User: What surface does this 93-residue minibinder cover on L-rhamnose mutarotase from Actinomycetes?

Target: MQRVCFQLQVRPERLEEYTARHRAVWPEMLQALKRSGWRNYSLFLRGDGLLIGYMEVDSIAAAQAAMDAEPINAAWQEQMGEFFIDLEGARPDTGFLQLHEVFHLEDQLATVERSAAQTPQNHPTPQNHQTPQN

Starting binder: DREFYRELNAGAIAEIRRQHRPELRRFQRRLRRARSAEEAYDAVRRFFRALRARGLDSAQANHMRQNFLQLARNARSGAEVRRVREYILEMLA

In silico complex, binder last:
Amino acid sequence: MQRVCFQLQVRPERLEEYTARHRAVWPEMLQALKRSGWRNYSLFLRGDGLLIGYMEVDSIAAAQAAMDAEPINAAWQEQMGEFFIDLEGARPDTGFLQLHEVFHLEDQLATVERSAAQTPQNHPTPQNHQTPQN
Amino acid sequence: DREFYRELNAGAIAEIRRQHRPELRRFQRRLRRARSAEEAYDAVRRFFRALRARGLDSAQANHMRQNFLQLARNARSGAEVRRVREYILEMLA
């Protein structure tokens, strides 16, 4: 599983229209996103047009390729492309800027728990593993 | 950060170095001379348009273009413009 966070810039004069277009996304487009493996997918819009997207996929390359194979996607991306700056003709679903993940709590908690399980001394809370006290 | 994007766009970077060196060298010259965010932005736009005309229109190239355009657009000072130029030049060096 891969976490993907991305950004795009919505044209400031088109913000209200952009928001309105996402109130009820085309049902066929919703199904295309689901089939293509775009899970837990949200878009967040700042008042100056910064758009932040977050999703979870098995692989971003595979998810983008699957979306490219969906017939409805070409129509949707053509309509959405007009809202963004700096795409230079690229589609929004492949032209967005991916952001570098610098922290994930659960990953670090898992690392801490593995380290605690391997330390040979009394822990306050080893539950389902043996502490190497021997 | 630089290593994340270099890795993400490695295929496009390799193709630019191998197949598009004249375009790359012209871009590097233009970018070194850029004094403003607008000049840096324009240099990036021209570069990727030239690459697209020569057949490089991949997801990695589009991603790299978006990254460089956003960096240039968001530079607010002469110092930030210089940092953006240096970052881009090192990415493609």

Expert: It mainly covers a target loop running from Ile85 to His100, with acidic Asp86 and Glu88 toward one end and hydrophobic Leu97 and Leu99 toward the other. All structures and binding effects here are computed, not measured.

User: The starting binder is our first reference. How is binding affected by its Asn62Gln substitution?

Expert: Negatively, the predictions say. Binder Asn62, in helix 4, rests against target Ala90. Glutamine keeps the amide but adds a carbon, and no reliable binding arrangement emerges, perhaps because space is limited.

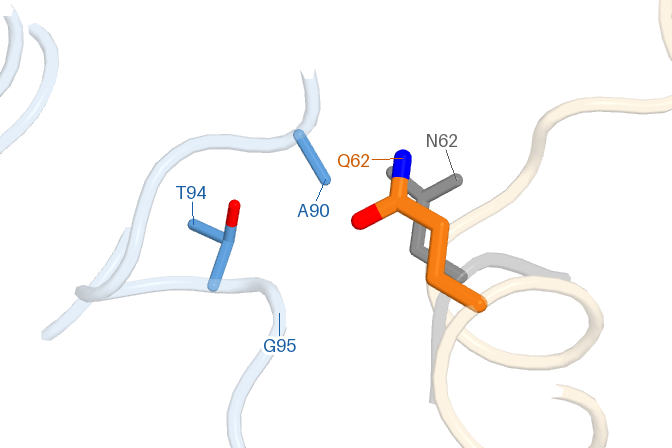
Asn62Gln, with the old side chain gray, the new one orange, and target Ala90, Thr94 and Gly95 blue. Dashes in these pictures mark polar contacts in a single prediction; the text follows the consensus of the predictions, so the two can differ.

User: Would Phe4Tyr hurt the binder's grip?

Expert: No, predicted binding holds about steady. Binder Phe4, in helix 1, lies against target Leu99 and His100. Tyrosine keeps only the His100 contact, and binder Leu8 loses target Gln98. The reference keeps phenylalanine.

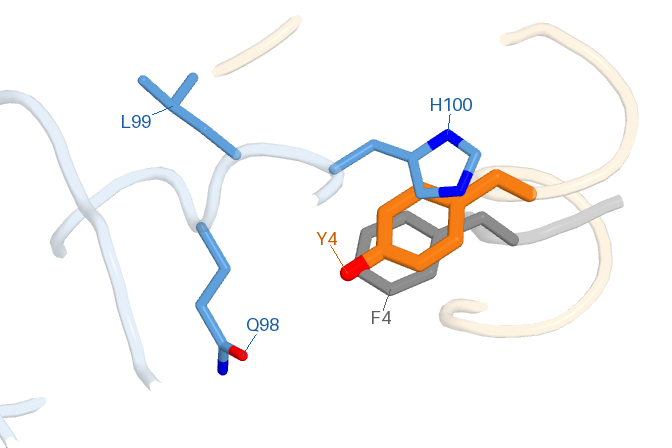
Phe4Tyr beside target Gln98, Leu99 and His100.

User: For Phe4Thr, which way does binding move?

Expert: Sharply downward in the predictions. The binder can no longer be placed with confidence. Small, branched threonine probably cannot cover target Leu99 and His100 as an aromatic ring can.

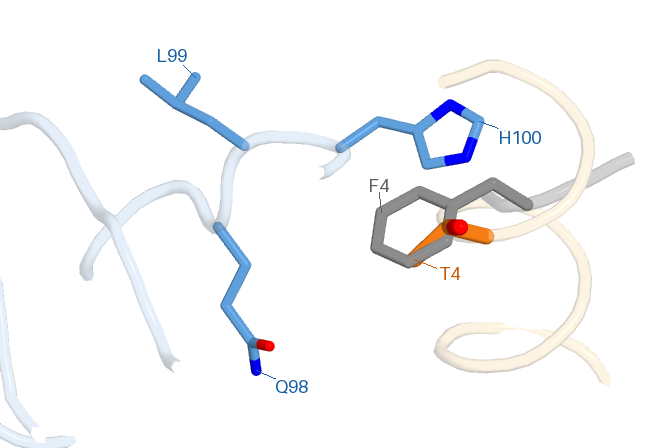
Phe4Thr laid onto the earlier pose, with target Gln98, Leu99 and His100.

User: With Arg45Lys, does the binder become less sticky?

Expert: No, it is predicted to be about equally sticky. Binder Arg45, in helix 3, leans on target Glu88. Lysine, also positive, keeps that contact and forms a salt bridge, but brings no clear gain, so arginine stays.

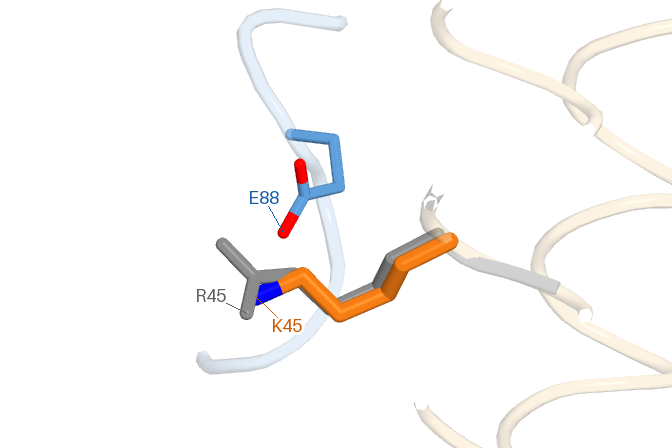
Arg45Lys beside target Glu88.

User: How is binding affected by Asp1Gln together with Phe4Gln?

Expert: Very negatively, as modelled. Binder Asp1 only grazes target His100, while Phe4 sits against that residue and Leu99. The variant has no dependable pose. Losing the ring is a plausible cause, though this round cannot separate the substitutions.

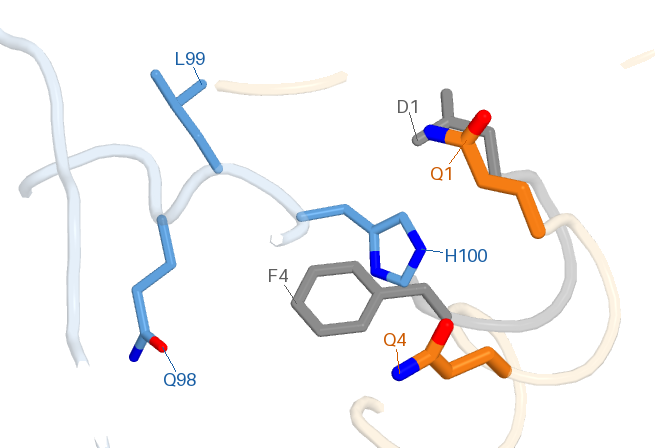
Asp1Gln and Phe4Gln near target Gln98, Leu99 and His100.

User: Would Phe4Val with Arg65Lys hurt the grip?

Expert: Yes, it should greatly weaken predicted binding. Binder Arg65, in helix 4, hydrogen-bonds to the backbone of target Leu87 and touches Glu88. With both it and the binder's Phe4 replaced, no convincing complex forms; either change could be responsible.

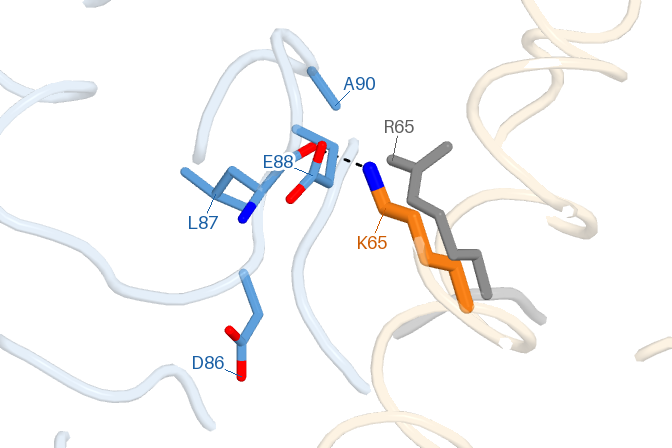
Arg65Lys among target Asp86, Leu87, Glu88 and Ala90.

User: In which direction does Gln66His shift binding?

Expert: Upward: predicted binding improves. Binder Gln66, in helix 4, contacts target Asp86 and Leu97. Histidine keeps both, reaches target Phe96 and hydrogen-bonds to the Gly95 backbone, while binder Leu69 gains target Glu88. A compact ring that both packs and hydrogen-bonds seems to suit this loop. This becomes the reference.

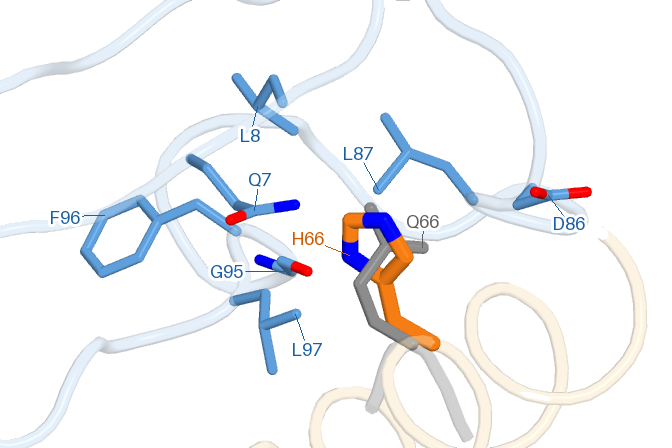
Gln66His with target Asp86, Gly95, Phe96 and Leu97.

User: Do Arg2Met and Gln70Asn make the binder less sticky?

Expert: No, it is predicted to become stickier. Binder position 2, in helix 1, has no lasting target contact either way. In helix 4, Gln70 by now only brushes target Gln7, Gln9 and Asp86, whereas the shorter asparagine settles on target Leu97. Binder His66 loses target Asp86. Neither substitution is tested alone, and both enter the reference.

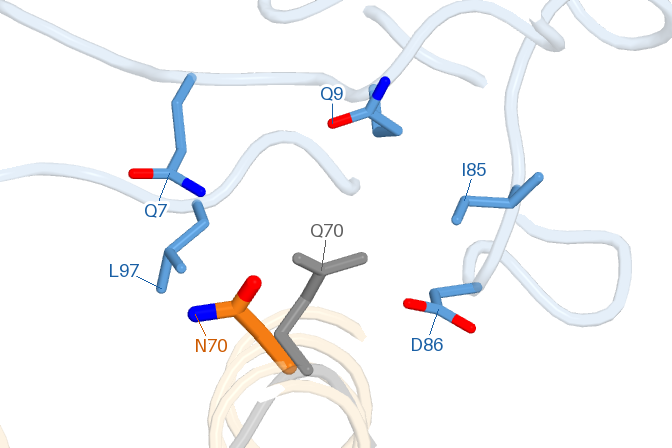
Gln70Asn with target Gln7, Gln9, Asp86 and Leu97.

User: How does His66Trp affect binding?

Expert: Very negatively, by prediction. Binder His66 fits against target Phe96 and Leu97 while bonding to the Gly95 backbone. Tryptophan leaves the binder's placement uncertain, probably because its double ring is too bulky.

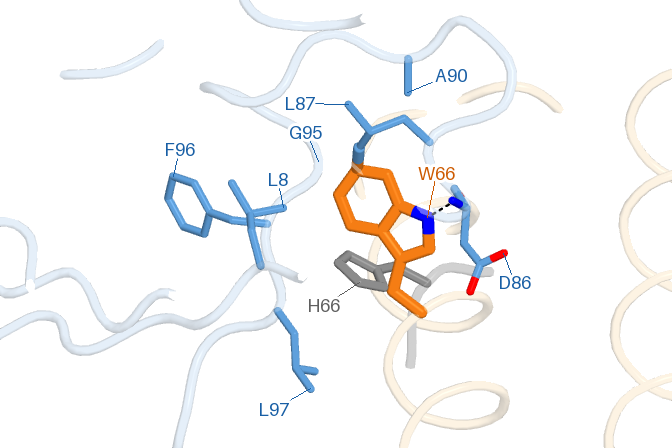
His66Trp near target Gly95, Phe96 and Leu97.

User: Would Leu8Thr loosen the grip?

Expert: No, binding is expected to stay similar. Binder Leu8, in helix 1, rests on target Gln98, which threonine hardly reaches. Binder Phe4 picks up that contact, possibly compensating, while binder Arg49 loses its salt bridge to target Glu88. Leucine stays.

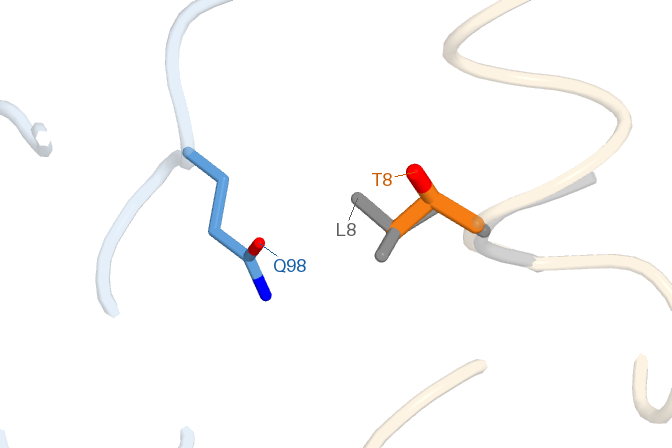
Leu8Thr beside target Gln98.

User: On the current reference, which way does Asn62Gln move binding?

Expert: Steeply downward, as computed. Binder Asn62 still touches target Ala90, and glutamine again yields no trustworthy pose. The substitutions adopted since do not appear to make room for it.

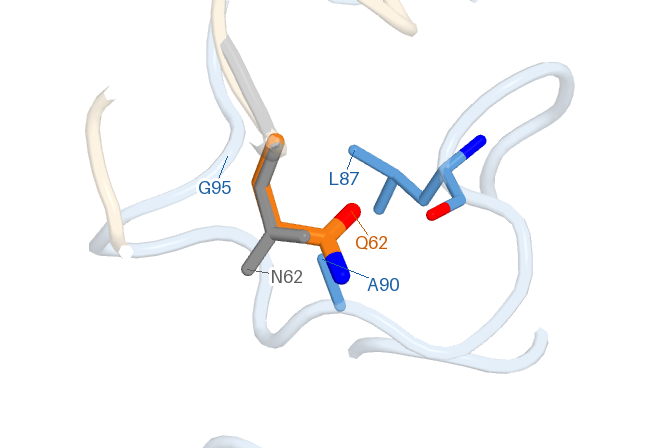
Asn62Gln laid onto the earlier pose, with target Leu87, Ala90 and Gly95.

User: Is the binder less sticky with Asn62Met?

Expert: Yes, less sticky in the predictions. Methionine touches target Ala90 just as asparagine does, so the contacts don't explain the drop. Alongside glutamine's result, it suggests that longer side chains fit poorly here.

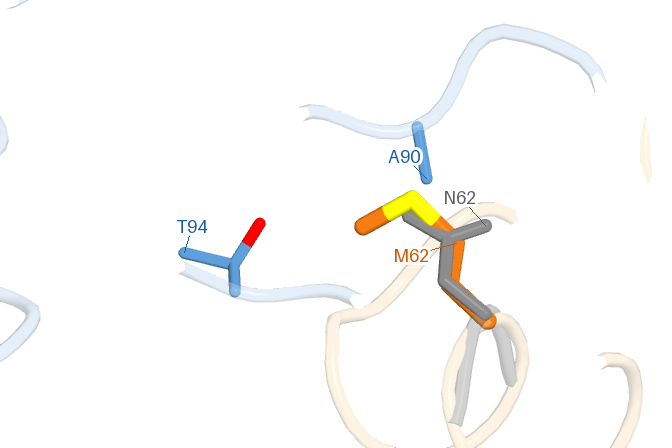
Asn62Met beside target Ala90 and Thr94.

User: How is binding affected by Arg45Trp plus Arg73His?

Expert: The predicted effect is strongly negative. In the reference, binder Arg45 forms a salt bridge with target Glu88, and binder Arg73, in helix 4, with target Asp86. The variant finds no reliable placement. Removing positive charge opposite these acids is a likely cause, but each substitution's share is unknown.

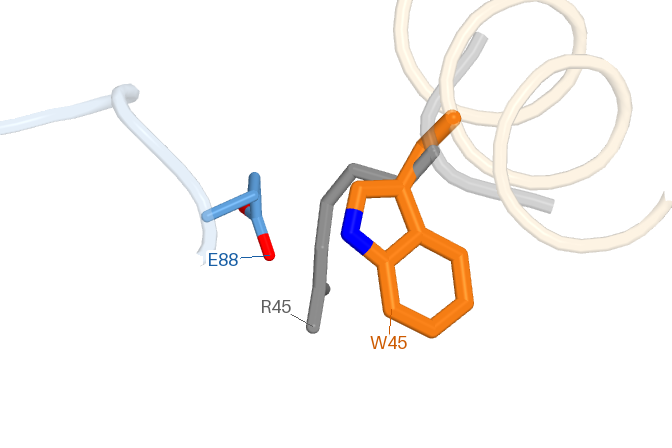
Arg45Trp beside target Glu88.

User: Would Leu8Glu with His66Asn hurt the grip?

Expert: Yes, modelled binding is far weaker. The pair replaces the binder's leucine on target Gln98 and its ring on target Phe96 and Leu97. The resulting complex is too uncertain to show new contacts, and neither substitution can be singled out.

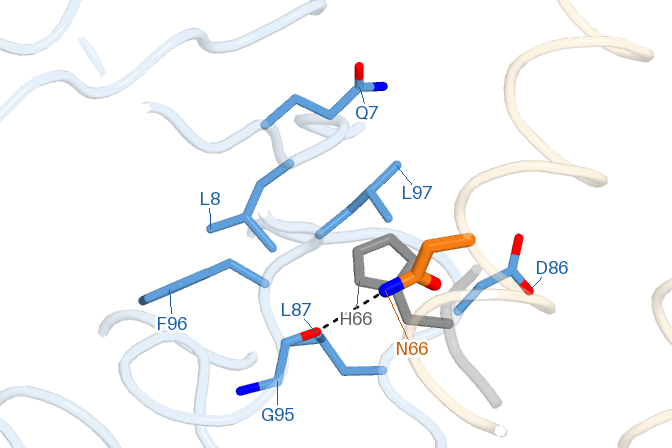
His66Asn near target Gly95, Phe96 and Leu97.

User: For Arg73Leu, what is the direction of any change?

Expert: Downward: predicted binding deteriorates greatly. Binder Arg73 lies along target Ile85 and pairs with Asp86; leucine merely skims Asp86. Binder Leu69 also loses target Asp86 and Glu88, although binder Asp1 gains a hydrogen bond to target His100. Arginine's reach and charge both seem valuable.

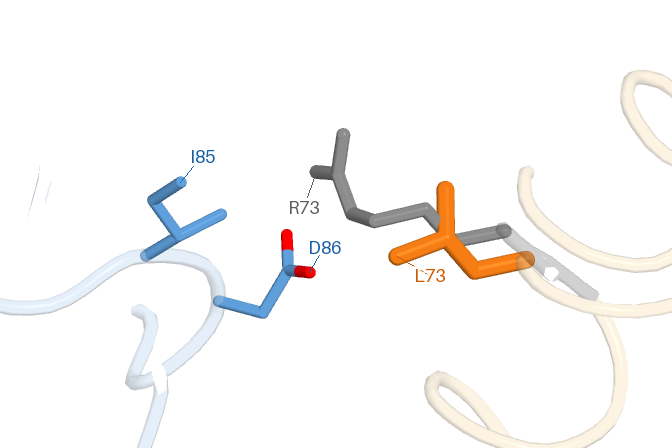
Arg73Leu beside target Ile85 and Asp86.

User: With Leu8Met and His63Gln, does the binder become less sticky?

Expert: Yes, far less, as predicted. Binder His63, in helix 4, contacts target Leu97 and Gln98 and hydrogen-bonds to the latter's backbone; glutamine retains only Leu97. Binder Met8 loses target Gln98, and binder Leu69 loses target Glu88. Releasing Gln98 may matter, but both substitutions contribute to that.

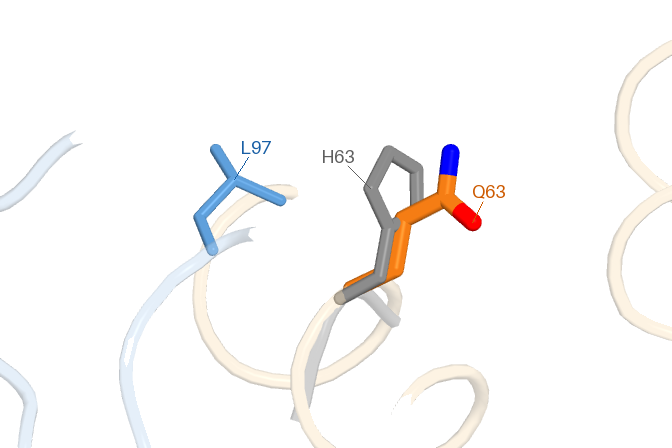
His63Gln beside target Leu97, with the old binder laid onto the new pose.

User: How is binding affected by His63Asn?

Expert: Positively, in the predictions. Asparagine trades histidine's contacts for a hydrogen bond to the backbone of target Phe96. Binder Asn62 gains one to the backbone of target Thr94, and binder Tyr5 regains target Leu97. The short amide may let the helix sit more snugly against the loop. This becomes the reference.

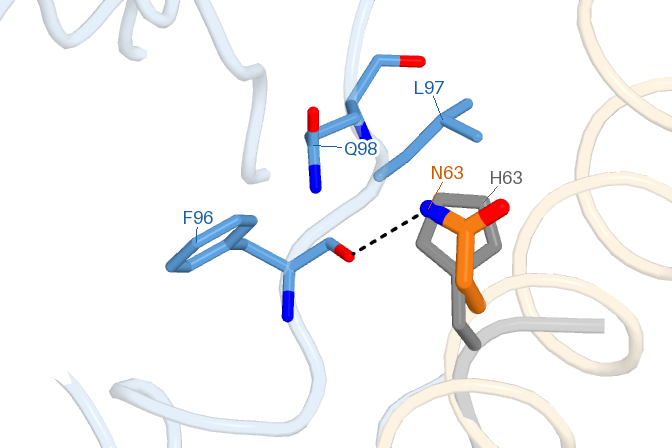
His63Asn with target Phe96, Leu97 and Gln98.

User: Which design comes out best overall?

Expert: The one carrying Arg2Met, His63Asn, Gln66His and Gln70Asn. It is predicted to bind far better than the start, with a confidently modelled interface.

Final binder: DMEFYRELNAGAIAEIRRQHRPELRRFQRRLRRARSAEEAYDAVRRFFRALRARGLDSAQANNMRHNFLNLARNARSGAEVRRVREYILEMLA

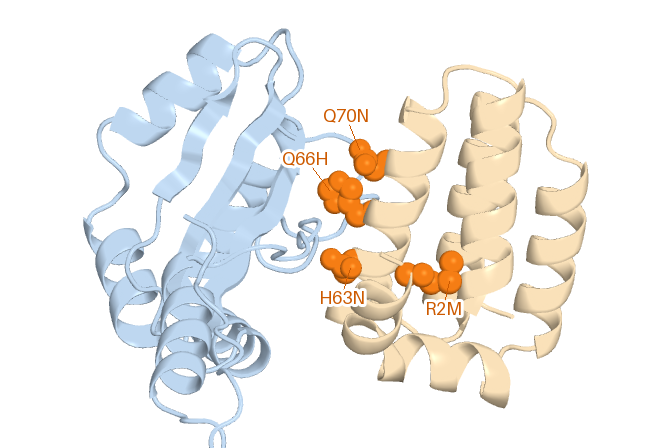
The final complex, with the target pale blue, the binder pale orange and the changed side chains as orange spheres.

User: What does this target want from a binder?

Expert: At the loop's acidic end, the predictions favor long, positive side chains: binder Arg73 opposite target Asp86, and binder Arg45, Arg49, Arg52 and Arg65 around target Glu88. Lysine also serves at position 45.

Along target Thr94 to Leu97, they favor compact polar residues that hydrogen-bond to the backbone, namely binder Asn62, Asn63 and His66. Binder Asn70 adds packing on target Leu97, though its benefit is seen only alongside Met2. Farther along, they favor an aromatic ring at binder position 4 against target His100, with binder Tyr5 bonding to the backbone of target Gln98.

In the binder, the predictions argue against longer side chains at 62, tryptophan at 66, removing the ring at 4, and giving up the positive charge at 73.